# An antibody against a Spo0E family phosphatase, change by change

Let us begin with the surface that the binder covered. It was mostly helical, with aliphatic side chains and tyrosines lying among charged residues, and it included a stretch of loop at the end of the chain. It belonged to an aspartyl-phosphate phosphatase Spo0E family protein from Bacillaceae.

Target sequence: MTTGTSLEIQIEQLRKKMYHAYENNESYDHIIKISQKLDDLLNKLDNLKKTHKLNEKSGGRLYR

The binder was an antibody Fv, a pair of heavy-chain and light-chain variable domains.

Starting design: VH: EVQLVESGGGLVQPGGSLRLSCAASGFMFAIFDMNWVRQAPGKGLEWVGEITRPTRGYTTHYAESVKGRFTISRDDSKNSLYLQMNSLKTEDTAVYYCARRGDFLLADVGEEFTKAPWGQGTTVTVSS VL: DIVMTQTPLSLSVTPGQPASISCKSSQSLEYLLGATGLNWVLQKPGQSPQRLIYEASNRDSGVPDRFSGSGSGTDFTLKISRVEAEDVGVYYCMQDRDLFTFGQGTKLEIK

Modelled complex:
């Protein structure tokens, strides 16, 4: 699934952006906004992986 | 500086209700999942439940022993976590802790995201 | 649910000697992005629990380096290289891979 791979790349890019924002003492409002974007991508990735792994009987989340 | 303070514990009869609060300070409360953990007298730690952060949908999960009787909620504008306990039983007697979960994905972002503070607990006693 | 099994359930250790606690999970605690959902928590007498180790091997701030965590997958170990009197308490392994689950606890006492 190329979409899942693309989302994983975007997740890593946002994680790095959040790292730089935190390291540079950017405002908490901006860090929260990045965190929310990261969560949106994590939610999409979780949905894609759950759809492809329905027969694995996963009852928990695939990511934190 | 990161602090979690539980309150609202007390003595209550079986079948009664009690609402616990957890006041958080010193961190960006709205971006963390929150948990309740309890410890019965002389016993080990037992997870009670969780509520996820807003952008993960405020999803709740409960230990089987409390499902249908306990409800977790949060108010991010007040940096507060709540536990509504209904239909209390003597086996619910415990010290109740709120706990912040660390975020493993963001562990390298900054020390704020690796912390998993515990509060000091509030005691709930359910007896006749 | 992921079941956590700790051994031993109690230890009596002469000061200065090493101690080792084992924790086994019923399922792998590895995430897809390489993190490990295994933590070690200490509860000293009369105190709230405190995390010592996160992600199997990372010490929390202020935790002495005589504490070390190791392991992966389903098998994990906490080691104390030289036990001191202040180390007494109950040690729990705790997984946060899928919700939270605690081991039974290991009570460490000084001989």
């Amino acid at each position: 699934m190329t979409t899942g791979t693309s989302l994983e790349i975007q997740i890593e890019q946002l994680r790095k952006k959040m790292y730089h924002a935190y390291e540079n003492n950017e405002s908490y409002d901006h860090i929260i906004k990045i965190s929310q974007k990261l969560d949106d991508l994590l939610n999409k990735l979780d949905n894609l992986k759950k759809t492809h792994k329905l027969n694995e009987k996963s009852g928990g989340r695939l990511y934190r | 500086e990161v602090q979690l303070v539980e309150s609202g514990g007390g003595l209550v009869q079986p079948g009664g209700s009690l609402r616990l609060s957890c006041a958080a300070s010193g961190f960006m409360f709205a971006i963390f999942d929150m948990n309740w953990v309890r410890q019965a007298p002389g016993k080990g730690l037992e997870w009670v439940g969780e509520i996820t952060r807003p952008t993960r949908g405020y999803t709740t999960h409960y230990a089987e022993s409390v499902k249908g009787r306990f409800t977790i909620s949060r108010d991010d504008s007040k940096n507060s976590l709540y536990l509504q306990m209904n239909s209390l039983k003597t086996e619910d007697t415990a010290v109740y802790y709120c706990a912040r979960r660390g975020d493993f994905l963001l562990a390298d972002v900054g020390e704020e995201f690796t912390k998993a503070p515990w509060g000091q607990g509030t005691t709930v006693t359910v007896s006749s | 649910d992921i079941v956590m099994t700790q051994t031993p359930l109690s230890l009596s250790v002469t000061p200065g000697q090493p101690a080792s606690i084992s924790c086994k999970s019923s399922q792998s605690l590895e995430y897809l992005l390489g993190a490990t959902g295994l933590n070690w928590v200490l509860q000293k007498p009369g105190q709230s629990p405190q995390r010592l180790i996160y992600e199997a091997s990372n010490r929390d701030s202020g935790v002495p380096d005589r504490f070390s965590g190791s392991g992966s997958g389903t098998d994990f170990t906490l080691k104390i290289s030289r036990v001191e009197a202040e180390d007494v308490g109950v040690y729990y392994c705790m997984q946060d891979r899928d919700l939270f689950t605690f081991g039974q606890g290991t009570k460490l006492e000084i001989k």

Every structure here, and every gain, loss or tie, was estimated by computation rather than measured. Numbering runs sequentially along each chain, not by an antibody scheme.

## 1. Heavy-chain threonine 55 to aspartate

This change in CDR-H2 was predicted to be neutral, so the start remained the best design so far. The start could not be placed reliably on the target. In the variant, the aspartate lay against target Ile32 and Gln36, but also near target Asp39, whose matching charge may have offset any gain.

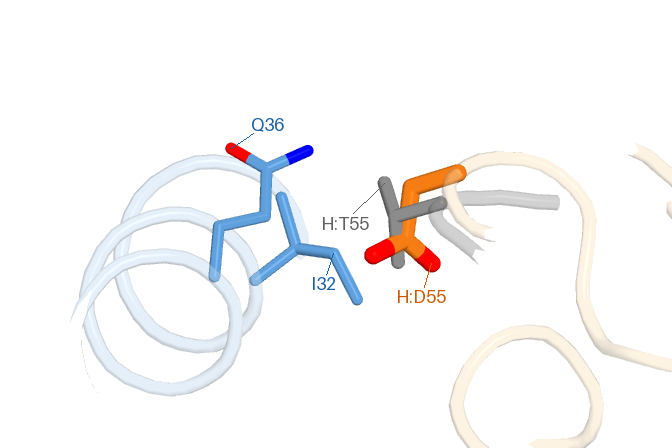
Heavy-chain threonine 55 (gray) to aspartate (orange), with target Ile32 and Gln36 in blue and the old binder laid onto the new pose. Each close-up shows one of several predicted models, with close polar atoms joined by dashes; the text goes by what most predictions agree on, which may be fewer bonds.

## 2. Heavy-chain arginine 56 to tyrosine

One position along, this change came out level in the prediction and was not kept. It exchanged a positive charge for an aromatic ring, but neither version docked convincingly, leaving us no contacts to interpret.

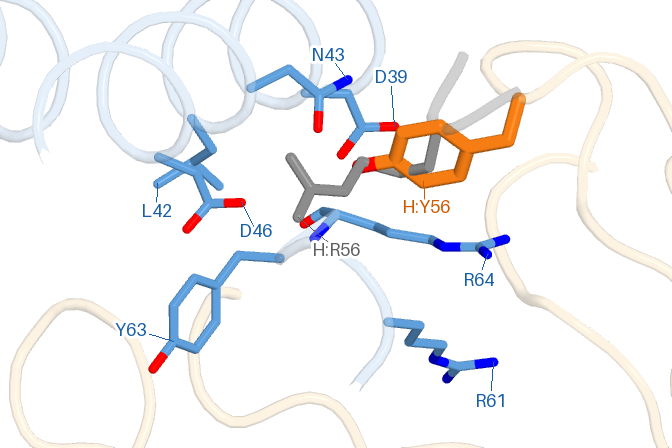
Heavy-chain arginine 56 to tyrosine, with target residues including Asp39, Asp46 and Tyr63.

## 3. Heavy-chain glutamate 50 to isoleucine

Replacing this CDR-H2 acid with a branched hydrocarbon was predicted to be tolerated, without benefit. The binding mode stayed uncertain, and glutamate was retained.

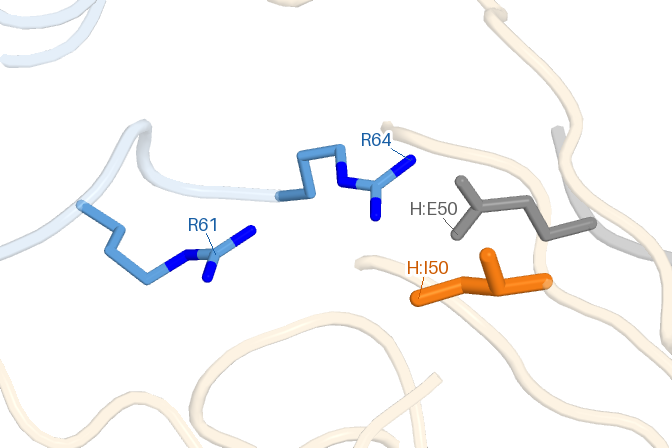
Heavy-chain glutamate 50 to isoleucine, with target Arg61 and Arg64.

## 4. Light-chain leucine 99 to tyrosine

This change in CDR-L3 was expected neither to help nor to hurt. Again no dependable arrangement of the complex emerged, and the start stood.

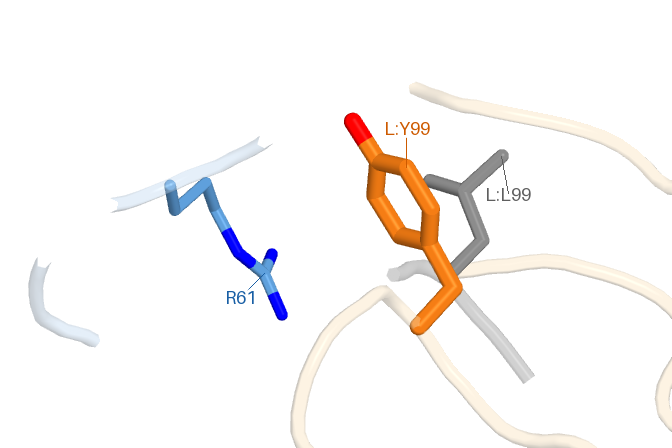
Light-chain leucine 99 to tyrosine, with target Arg61.

## 5. Light-chain glycine 37 to leucine

This CDR-L1 variant came out ahead in the prediction and became the best design so far. The complex now had a credible pose, yet the leucine made no consistent contact with the target, so its contacts did not explain the gain. Glycine leaves a backbone very flexible, and leucine may have steadied the loop.

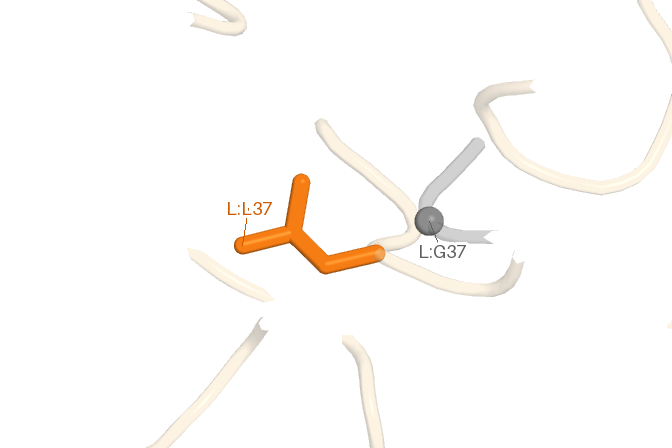
Light-chain glycine 37 to leucine, with no target residue close enough to be drawn.

## 6. Light-chain leucine 32 to lysine

In the same loop, this change was predicted to be severely damaging and was discarded. The leucine had nestled against target Leu42, Leu45, Asp46 and Lys49. With lysine, the binder could no longer be placed with confidence. You might have expected target Asp46 to welcome a positive charge, but the nearby leucines and lysine probably made this a poor home for one.

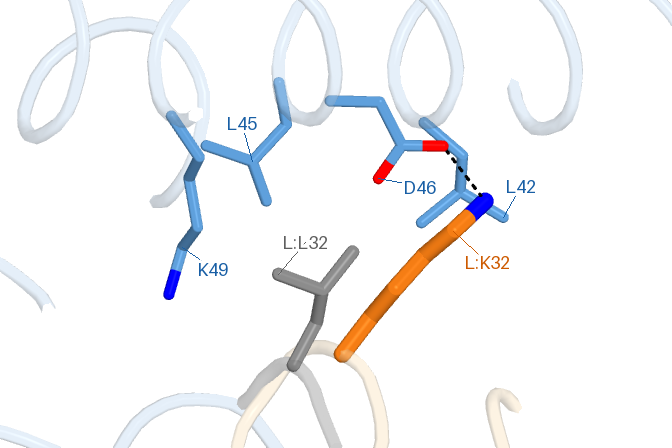
Light-chain leucine 32 to lysine, with target Leu42, Leu45, Asp46 and Lys49.

## 7. Heavy-chain valine 109 to phenylalanine

This change in CDR-H3 was predicted to be beneficial and was carried forward. Valine had reached only target Tyr19, whereas phenylalanine also met Arg15 and Met18. Elsewhere, heavy-chain Thr55 gained a backbone hydrogen bond to target Gln36, while heavy-chain Phe104 left target Leu42. The broad ring plausibly covered surface that valine was too short to reach.

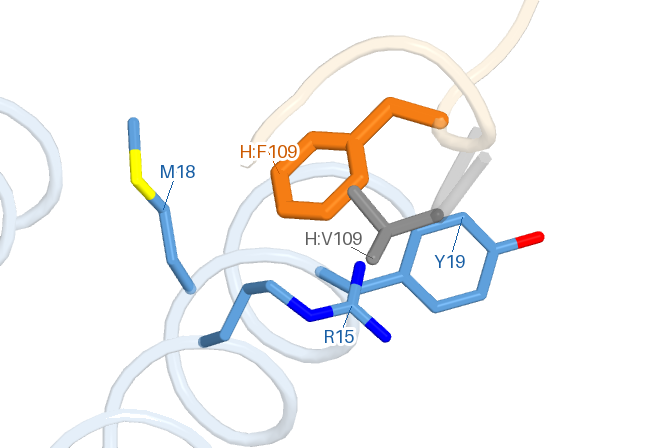
Heavy-chain valine 109 to phenylalanine, with target Arg15, Met18 and Tyr19.

## 8. Heavy-chain isoleucine 31 to leucine

This CDR-H1 change was expected to help, and it joined the best design so far. Leucine kept the isoleucine's contact with target Met18 and added target Ile31, although light-chain Leu32 lost touch with target Lys49. Notice that these side chains are isomers: moving the branch outward probably improved the fit through shape.

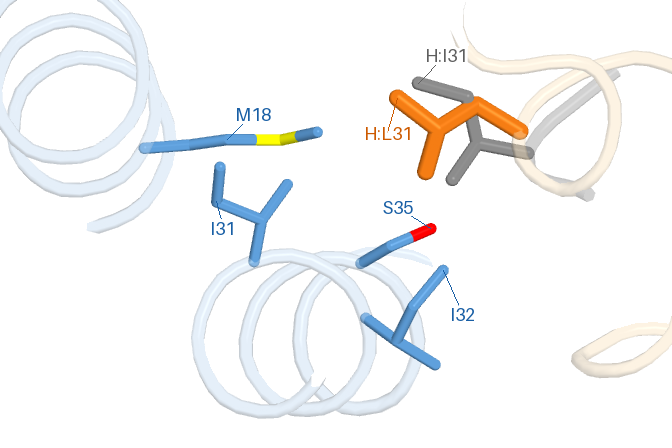
Heavy-chain isoleucine 31 to leucine, with target Met18, Ile31, Ile32 and Ser35.

## 9. Heavy-chain methionine 28 to phenylalanine

The prediction for this CDR-H1 change was neutral, and methionine stayed. Both side chains rested on target Tyr22, Tyr28, Ile31 and Ile32, suggesting that this hydrophobic patch accepted either a flexible chain or a ring.

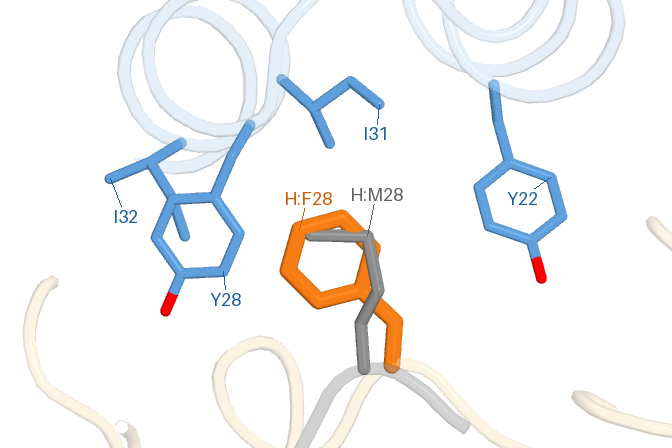
Heavy-chain methionine 28 to phenylalanine, with target Tyr22, Tyr28, Ile31 and Ile32.

## 10. Heavy-chain glycine 102 to tryptophan

This variant came out behind in the prediction and was dropped. Neither residue touched the target consistently, so the contacts offered no explanation. Perhaps CDR-H3 needed glycine's flexibility, or lacked room for so large a ring.

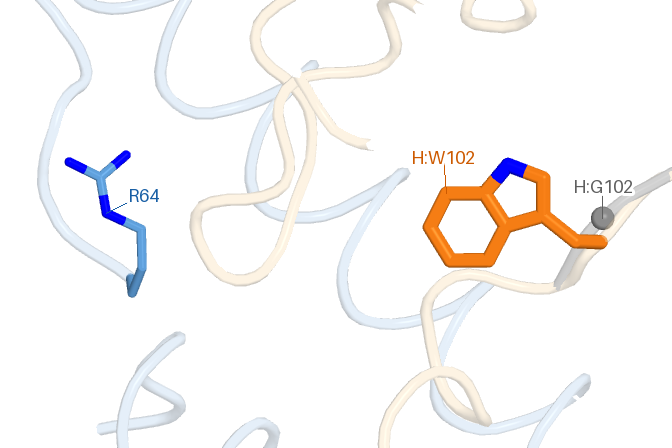
Heavy-chain glycine 102 to tryptophan, with target Arg64.

## 11. Heavy-chain leucine 105 to asparagine

Asparagine at this CDR-H3 position was predicted to be deleterious, so leucine remained. Leucine had sat among target Ile11, Arg15, Leu38 and Leu42. Asparagine kept the backbone hydrogen bond to Arg15, but packed only against Leu42. Other contacts shifted too, with heavy-chain Phe109 leaving target Met18 and heavy-chain Glu112 leaving target Tyr22. Though similar in size, a polar amide was probably a poor match for this greasy patch.

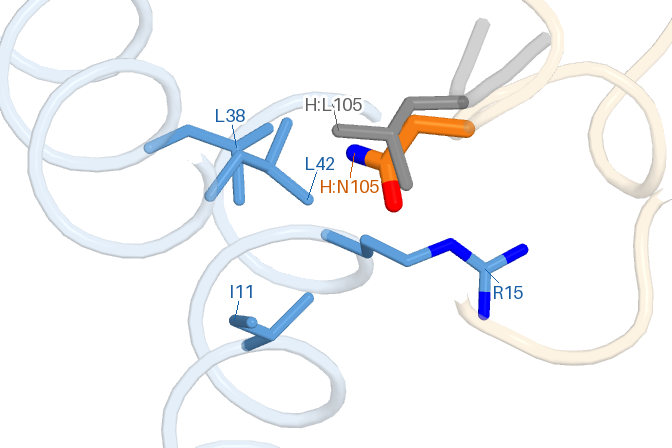
Heavy-chain leucine 105 to asparagine, with target Ile11, Arg15, Leu38 and Leu42.

## 12. Heavy-chain aspartate 103 to serine

This change was predicted to be tolerated, but brought no advantage and was not adopted. Neither side chain held a lasting contact with the target, so this CDR-H3 charge seemed dispensable. Heavy-chain Leu105 slipped away from target Ile11 at no evident cost.

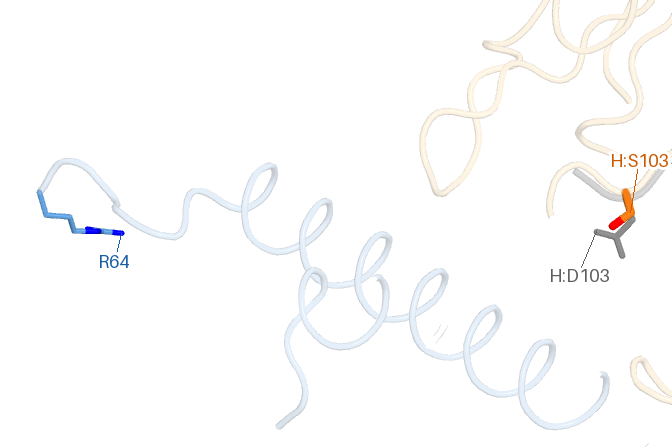
Heavy-chain aspartate 103 to serine, with target Arg64.

## 13. Heavy-chain phenylalanine 109 to aspartate

An acid here was expected to hurt, and phenylalanine was retained. Aspartate still touched target Tyr19 and formed a salt bridge with target Arg15, but gave up the ring's packing against Arg15 and Met18. Meanwhile, heavy-chain Asp108 lost its own bridge to that arginine. Apparently one salt bridge merely replaced another, at the price of hydrophobic coverage.

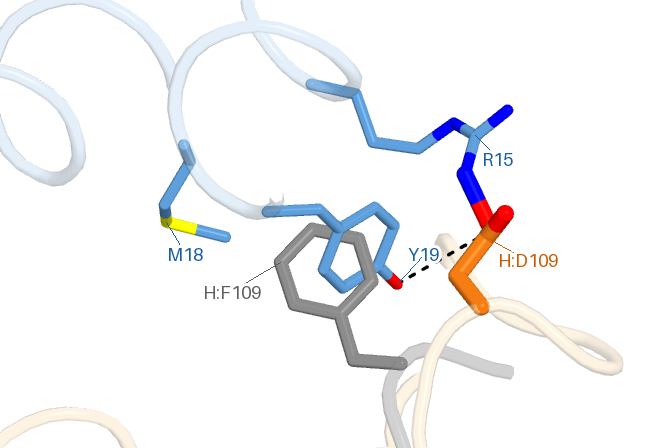
Heavy-chain phenylalanine 109 to aspartate, with target Arg15, Met18 and Tyr19.

## 14. Light-chain leucine 99 to tyrosine

Repeated on the best design so far, this change was again predicted to be neutral and was left out. Tyrosine reached target Arg61, where leucine had had no regular partner. An extra contact, then, was no guarantee of a better design.

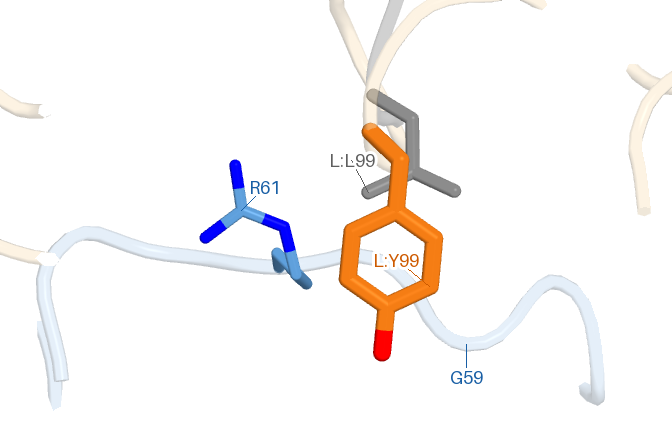
Light-chain leucine 99 to tyrosine, with target Gly59 and Arg61.

## 15. Heavy-chain aspartate 33 to serine

This CDR-H1 change was predicted to be damaging and was set aside. Aspartate had made no stable target contact, and serine only grazed target Arg64, so the contacts left the loss unexplained. The acid may have supported the binder's own loops.

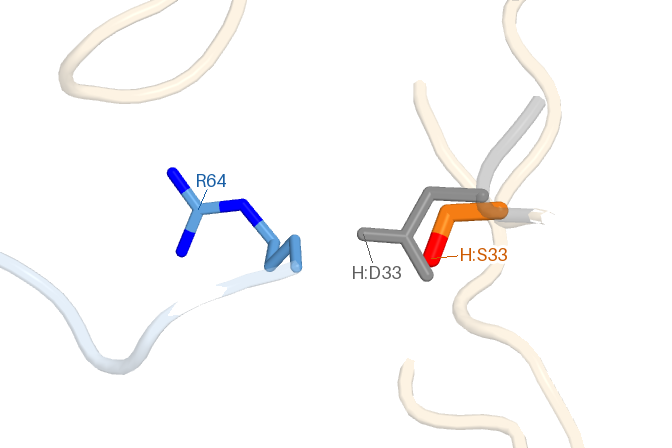
Heavy-chain aspartate 33 to serine, with target Arg64.

## 16. Heavy-chain arginine 53 to glutamine

Glutamine came out behind in the prediction and was not kept. The CDR-H2 arginine had formed a salt bridge with target Asp39, whereas glutamine just brushed Ser35 and Asp39. Heavy-chain Arg56 picked up a bridge to that aspartate, but heavy-chain Thr55 lost its backbone hydrogen bond to target Gln36, and CDR-H1 packing shifted. A charge supplied from another position was apparently no substitute.

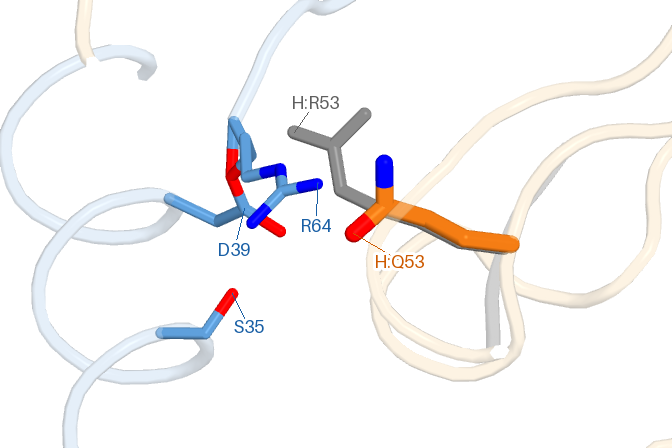
Heavy-chain arginine 53 to glutamine, with target Ser35, Asp39 and Arg64.

## 17. Heavy-chain phenylalanine 113 to tryptophan

Enlarging this CDR-H3 ring was predicted to be deleterious, so phenylalanine stayed. Tryptophan kept the contact with target Tyr22 and added Met18. However, heavy-chain Phe109 lost target Met18, heavy-chain Leu105 lost target Ile11, and heavy-chain Glu112 lost its hydrogen bond to target Tyr22. The extra bulk probably disturbed its neighbours, outweighing a new backbone hydrogen bond between heavy-chain Phe109 and target Tyr19.

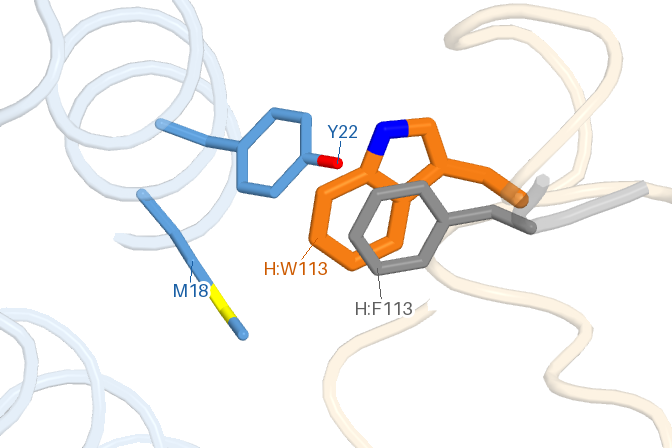
Heavy-chain phenylalanine 113 to tryptophan, with target Met18 and Tyr22.

## 18. Heavy-chain arginine 53 to lysine

Lysine came out even in the prediction, leaving arginine in place. Both formed the salt bridge with target Asp39. Set beside the glutamine result, this suggested that positive charge mattered more than the group carrying it.

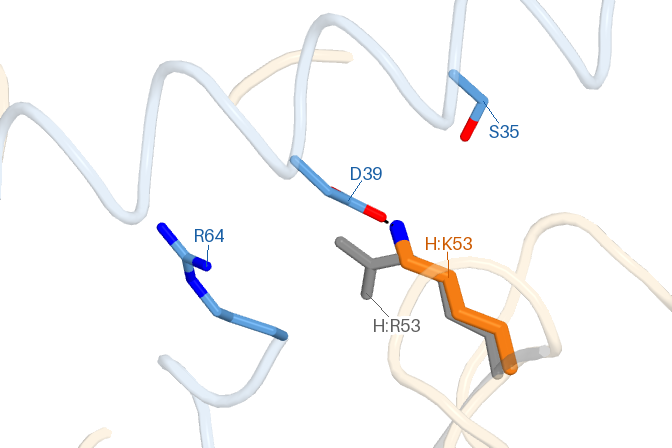
Heavy-chain arginine 53 to lysine, with target Ser35, Asp39 and Arg64.

## What this target wants from a binder

The best design overall combined light-chain glycine 37 to leucine, heavy-chain valine 109 to phenylalanine and heavy-chain isoleucine 31 to leucine. It came out far ahead of the start in the prediction, with moderate confidence in the modelled interface.

Final design: VH: EVQLVESGGGLVQPGGSLRLSCAASGFMFALFDMNWVRQAPGKGLEWVGEITRPTRGYTTHYAESVKGRFTISRDDSKNSLYLQMNSLKTEDTAVYYCARRGDFLLADFGEEFTKAPWGQGTTVTVSS VL: DIVMTQTPLSLSVTPGQPASISCKSSQSLEYLLGATLLNWVLQKPGQSPQRLIYEASNRDSGVPDRFSGSGSGTDFTLKISRVEAEDVGVYYCMQDRDLFTFGQGTKLEIK

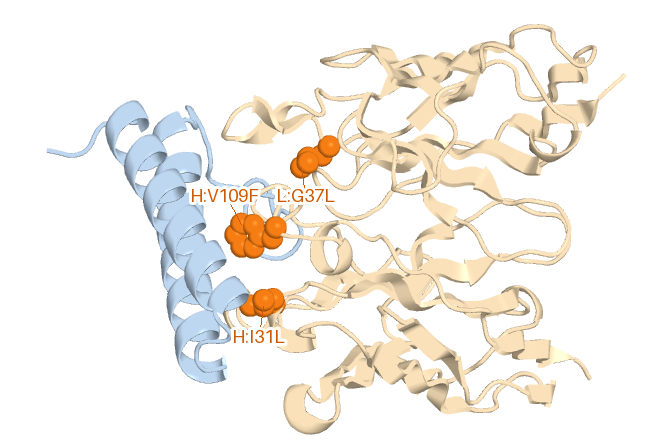
The whole final complex, with the target pale blue, the binder pale orange and the side chains that differ from the start as orange spheres.

So what should we take away? The predictions favored well-fitted hydrophobic side chains along the target's helices. On the heavy chain, that meant Leu105 against target Ile11, Leu38 and Leu42, Phe109 across target Arg15, Met18 and Tyr19, Leu31 against target Met18 and Ile31, and Phe113 on target Tyr22. Methionine and phenylalanine served equally at heavy-chain position 28. On the light chain, they favored Leu32 beside target Leu45, and Leu37, probably as indirect support.

They also favored arginine or lysine at heavy-chain position 53, facing target Asp39. Heavy-chain Asp108 paired with target Arg15, and light-chain Tyr31 held target Tyr63, though neither position was varied.

The predictions disfavored charged or polar replacements at light-chain position 32 and heavy-chain positions 105 and 109, even when a new salt bridge formed. They also went against tryptophan at heavy-chain positions 102 and 113, and against trading heavy-chain Asp33 or Arg53 for a neutral polar side chain.